# Substitutions in a minibinder against single-stranded DNA-binding protein

The target is single-stranded DNA-binding protein from an Actinomycetes bacterium.

Target sequence: MHKAHVNLVDLIGEVSEVPTEVTLPSGEEIIEIRLAVAPTGSAKSSLDVTVREKSLMRRARGLKVGNTIAVQGELRRRFWKSRGSISTRLDIEADSLEKVG

Starting binder sequence: GKMEIDEQTIFQDVKSPEQAKALFKEMRMSFKNQVAGFGITMRASDAYIDALAQEFADNFEEFRKTGKAGTKVYNVS

Modelled complex:
Amino acid sequence: MHKAHVNLVDLIGEVSEVPTEVTLPSGEEIIEIRLAVAPTGSAKSSLDVTVREKSLMRRARGLKVGNTIAVQGELRRRFWKSRGSISTRLDIEADSLEKVG
Amino acid sequence: GKMEIDEQTIFQDVKSPEQAKALFKEMRMSFKNQVAGFGITMRASDAYIDALAQEFADNFEEFRKTGKAGTKVYNVS
């Protein structure tokens, strides 16, 4: 049983910026999507989605600001230090991505 | 949730394994608090998190000996 190891997020949110293609130092290409979400019906918050799978990247390239998408994936927070301070970034590594509607 | 930690840079200012454990727990609590704003609850037990903090501290001790560390991923959901 791997119940303590479950890392699954399922969200519906609105694309708030044009998706950005990024080439990592390794040469790997990814797409980054910024979502606006309102998980409790309050003011919207921003959450970033990282897309690495080629078929999902193809779908992501077709997205426009204002599109609503359903994303399933793993929640990640990255930590590193630069110039004496700790930096961090929160994102979802997408396992699935579909336009809703 | 998972924490992806660049230990090579994060360990630079850590002075003891006790500080390493405390830092790991602070990082996890910060992550937990951030995602609570999205309605996401992280529920791992204190004992499970303490075991991960010990692993992080053990990696710090190796860094102290060798000057080398890598990026590590810890599932802290």

All structures and binding changes here are computed predictions, unconfirmed by measurement.

## 1. S to D at position 30

S30, in the binder's second helix, hydrogen-bonds to target R77. Incorporating D is predicted to boost affinity. D30 forms a salt bridge with that arginine, and pairing opposite charges probably explains the gain. This mutant becomes the baseline.

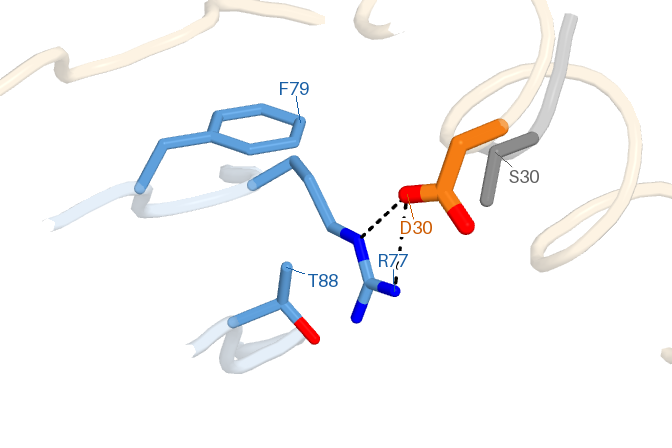
S to D at position 30 near target R77 and F79, with the old side chain gray, the new one orange and target residues blue. Dashes in these pictures mark polar contacts in a single prediction; a bond that most other predictions lack is treated as absent in the text.

## 2. Positions 4, 10, 31 and 48

The substitutions are E to D at position 4, I to T at 10, F to I at 31 and Y to Q at 48. On the target, E4 pairs with R76, I10 touches F79, W80 and I86, F31 covers L75 through R77 and L90, and Y48 grazes H5. This mutant should bind far less avidly than the baseline. No reliable complex emerges, so lost hydrophobic bulk is only a possible cause.

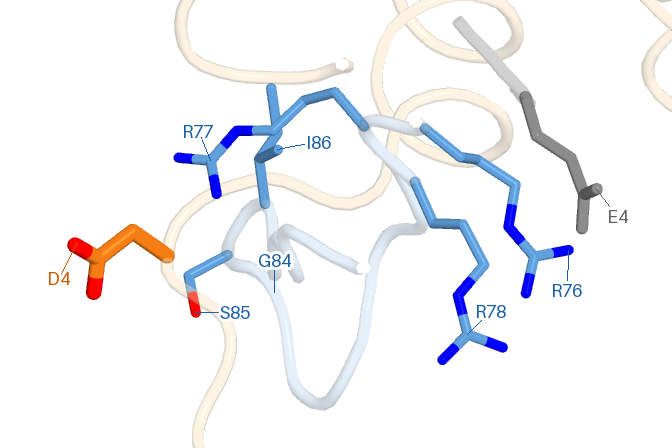
E to D at position 4, overlaid on the baseline pose near target R76 and R78.

## 3. Q to E at position 34

Q34, a helical turn from D30, rests against target R77. Predicted binding after the substitution is essentially unchanged. E34 forms a salt bridge with target R77 and touches L90, but a second acid may add little beside binder D30. The baseline keeps Q34.

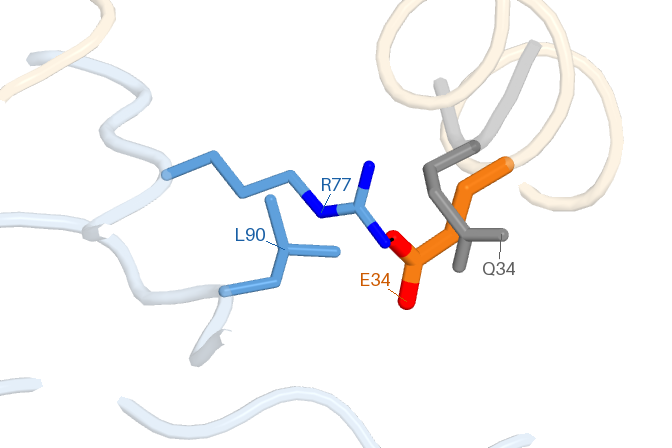
Q to E at position 34, with target R77 and L90.

## 4. Positions 1 and 34

G to F at position 1 accompanies Q to E at 34. The G1 backbone hydrogen-bonds to target N7, while Q34 touches target R77. Here, computed binding is weaker than the baseline's. F1 trades its hydrogen bond for contact with target L75, and E34 meets target R77 and L90 without a salt bridge. Since E34 alone is neutral, F1 is the likelier cause.

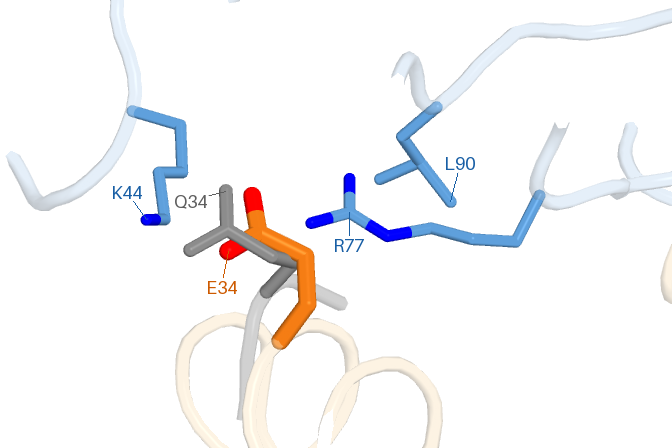
Q to E at position 34, with target K44, R77 and L90.

## 5. Positions 1 and 9

G to F at position 1 now joins T to S at 9. G1 bonds to target N7; T9, in the first helix, lies against target K81 and hydrogen-bonds to its backbone. Incorporating both is expected to reduce affinity. S9 preserves those contacts, whereas F1 again exchanges target N7 for L75, possibly unsettling the binder's first strand.

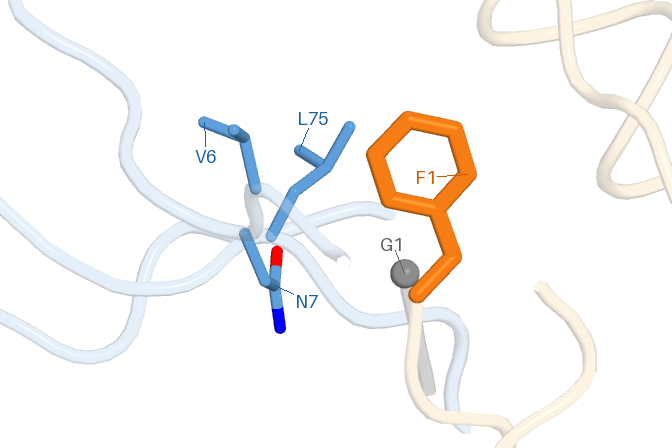
G to F at position 1, with target V6, N7 and L75.

## 6. G to F at position 1

Only G1, the partner of target N7, changes. The mutant should bind less avidly than the baseline. F1 reaches target L75 but loses the hydrogen bond, while binder E4 and I40 stop packing against target R76 and L75, respectively. The ring appears to disturb more than it adds.

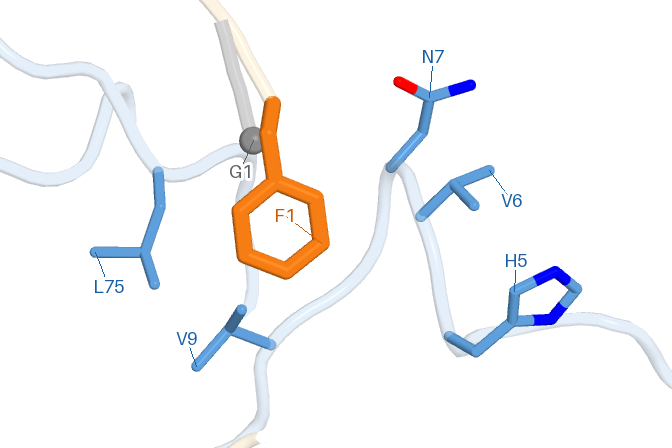
G to F at position 1, with target N7, V9 and L75.

## 7. Positions 5, 13, 40 and 75

This mutant has I to R at position 5, D to E at 13, I to V at 40 and N to R at 75. I5 touches target F79, D13 pairs with target K81, I40 meets target V9 and L75, and N75 contacts target H5. Predicted binding afterward is sharply reduced. The complex cannot be placed reliably, though arginine may suit the hydrophobic contact at position 5 poorly.

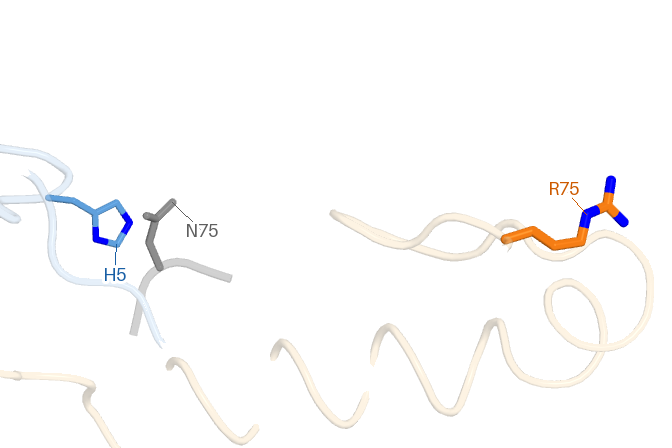
N to R at position 75, overlaid on the baseline pose near target H5.

## 8. Positions 35 and 48

V to A at position 35 comes with Y to W at 48. V35 sits against target L75 and L90, and Y48, in the third helix, grazes target H5. This mutant's modelled binding is stronger than the baseline's. A35 only brushes target L75, W48 scarcely reaches target H5, and binder F38 regains target L90. These contacts do not clearly explain the gain. Both substitutions carry forward.

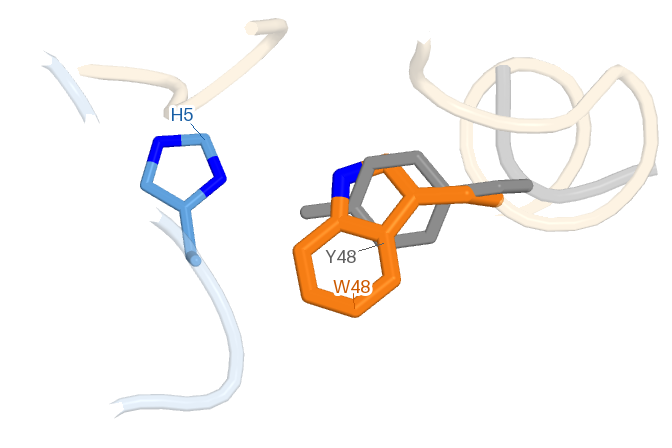
Y to W at position 48, with target H5.

## 9. T to S at position 9

T9 holds target K81 through packing and a hydrogen bond. Incorporating S is predicted to reduce affinity greatly, and no dependable structure results. Serine keeps the hydroxyl, so threonine's methyl may help position the helix, although S9 retains its contacts in mutant 5.

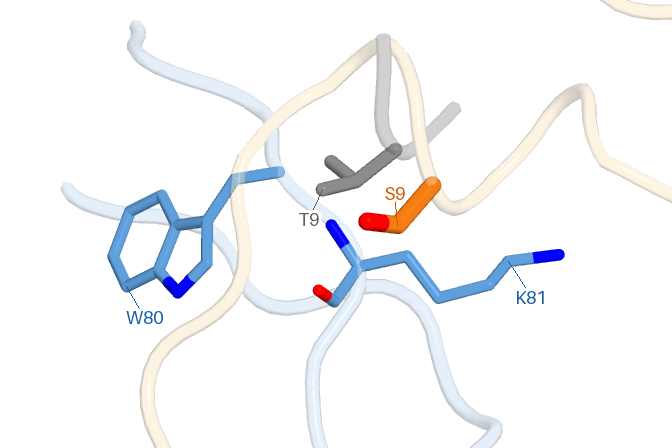
T to S at position 9, overlaid on the baseline pose near target W80 and K81.

## 10. Positions 1, 2, 31 and 35

The substitutions are G to M at position 1, K to L at 2, F to M at 31 and A to V at 35. G1 bonds to target N7, K2 forms salt bridges with target E74 and E93, F31 covers the patch around target L75, and A35 skims it. The mutant should bind far less avidly than the baseline. M1 adds target L75 and V35 makes little contact. L2 loses both salt bridges and M31 keeps only target R77; either loss could matter.

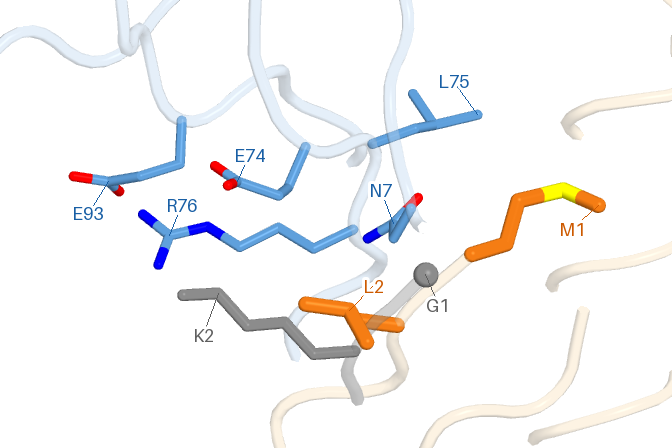
K to L at position 2 and G to M at 1, with target E74, L75 and E93.

## 11. Positions 22, 30, 34 and 50

This mutant combines A to Q at position 22, D to Q at 30, Q to E at 34 and D to E at 50. D30 and Q34 contact target R77; the other two have no lasting target contact. Predicted binding after these changes is improved. E34 takes over the salt bridge and touches target L90, Q30 grazes target R77, and Q22 and E50 remain uninvolved. One well-placed acid may suffice, though no substitution is isolated. All four enter the baseline.

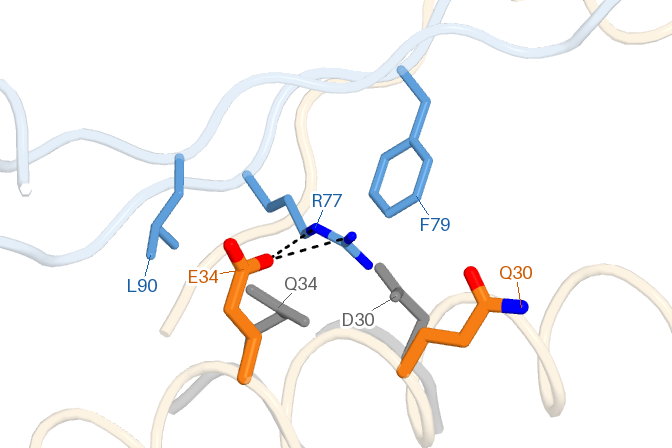
Q to E at position 34 and D to Q at 30, with target R77, F79 and L90.

## 12. Positions 1 and 9

G to F at position 1 and T to S at 9 return, replacing the partners of target N7 and K81. Computed binding is much weaker than the new baseline's. Both hydrogen bonds survive and F1 touches target N7 and L75, but binder K2 loses target E93, and K2 and E4 stop packing against target R76. Strand disturbance may therefore matter more than the N7 bond.

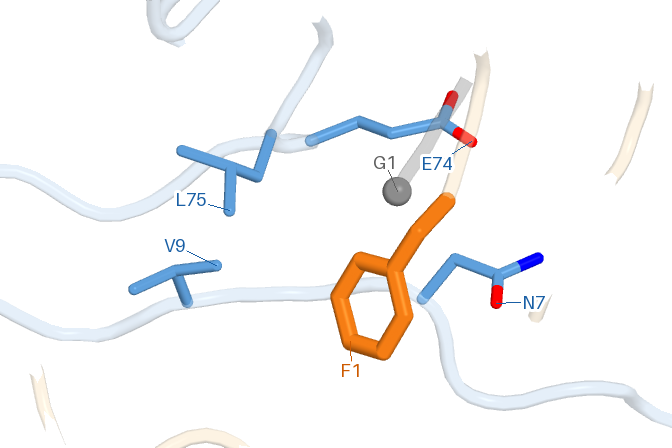
G to F at position 1, with target N7, E74 and L75.

## 13. Positions 2, 10, 40 and 48

The substitutions are K to N at position 2, I to L at 10, I to V at 40 and W to Y at 48. Their target partners are E74 and E93 for K2; F79, W80 and I86 for I10; V9 and L75 for I40; and now A4 for W48. Incorporating them is expected to reduce affinity sharply. V40 keeps its contacts and Y48 shifts to target H5. N2 loses both salt bridges and L10 loses target F79, plausibly the costlier changes.

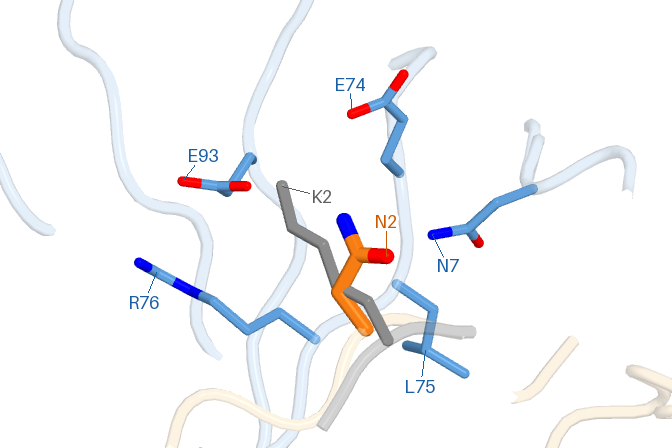
K to N at position 2, with target E74, R76 and E93.

## 14. G to F at position 1

G1, still bonded to target N7, is again replaced alone. This mutant should bind far less avidly than the baseline. F1 contacts target N7, V9 and L75, and its backbone bonds to target E74 instead. As in every F1 mutant, binder E4 loses its packing against target R76, suggesting that the ring displaces the strand.

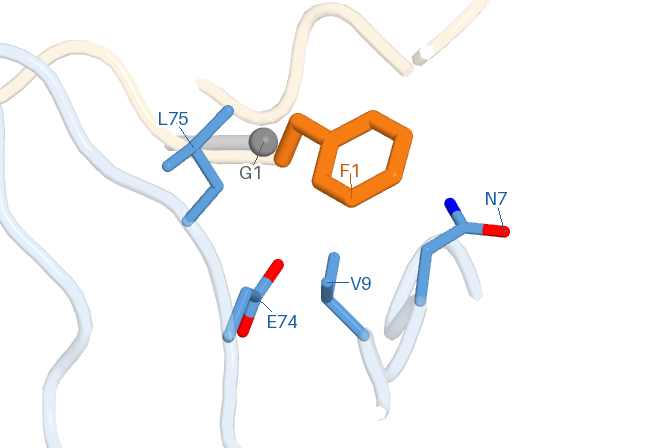
G to F at position 1, with target N7, V9, E74 and L75.

## 15. Positions 1, 2, 30 and 35

G to M at position 1 and K to L at 2 join Q to D at 30 and A to V at 35. G1 bonds to target N7, K2 pairs with target E74 and E93, and Q30 and A35 brush target R77 and L75, respectively. Predicted binding afterward is greatly reduced. D30 pairs with target R77, and M1 and V35 touch target L75. L2 keeps its backbone bonds, but its missing charge probably contributes to the drop.

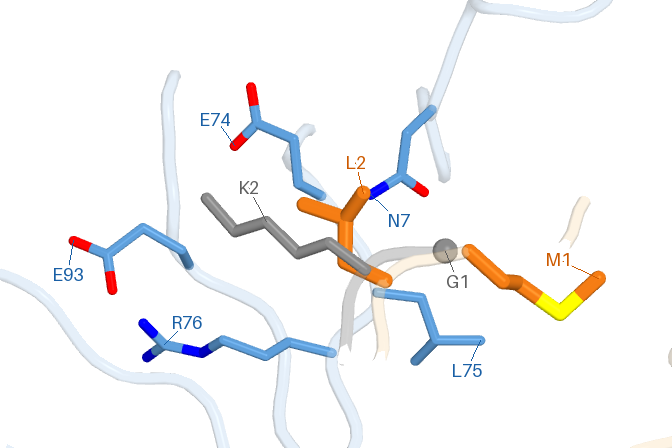
K to L at position 2 and G to M at 1, with target N7, E74 and E93.

## 16. Positions 2, 4, 35 and 40

This mutant carries K to F at position 2, E to L at 4, A to I at 35 and I to K at 40. K2 pairs with target E74 and E93, E4 pairs with target R76, A35 grazes target L75, and I40 touches target V9 and L75. Its modelled binding is far weaker than the baseline's. No trustworthy arrangement emerges; removing salt bridges and putting charge on a hydrophobic patch are both plausible causes.

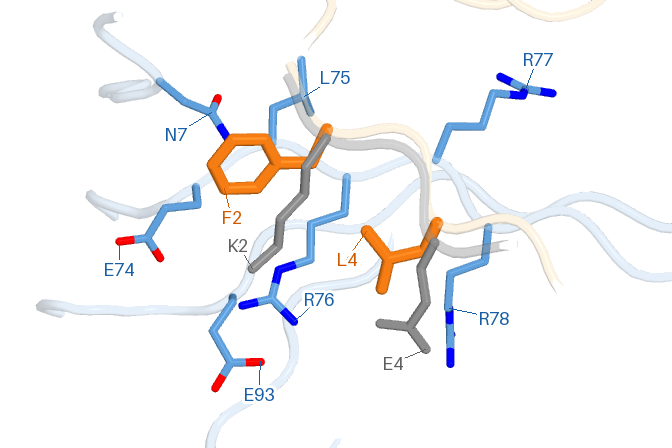
K to F at position 2 and E to L at 4, overlaid on the baseline pose near target E74, R76 and E93.

## What this target wants from a binder

The best design is mutant 11, predicted to bind far better than the start. It differs by Q22, Q30, E34, A35, W48 and E50.

Final sequence: GKMEIDEQTIFQDVKSPEQAKQLFKEMRMQFKNEAAGFGITMRASDAWIEALAQEFADNFEEFRKTGKAGTKVYNVS

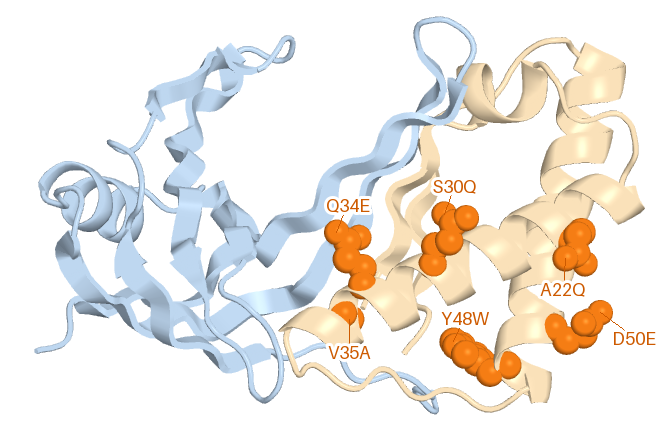
The final complex, with the target pale blue, the binder pale orange and changed side chains as orange spheres.

The predictions favor a binder strand whose backbone pairs with target L75, R77 and F79. Its charges complement the target's: K2 faces E74 and E93, and E4 faces R76. Binder T9 and D13 hold target K81, and one acid, at position 30 or 34, seems enough for target R77.

Hydrophobic side chains carry much of the remaining modelled interface. Binder M3, I5, I10 and M27 surround target F79, while F31, F38 and I40 cover the surface around target V9, L75 and L90. Small A35 and aromatic W48 are favored as a pair.

The predictions argue most directly against F at position 1 and S at position 9. Replacing K2, E4, I10, F31 or I40 also looks risky, although each changes only alongside other substitutions.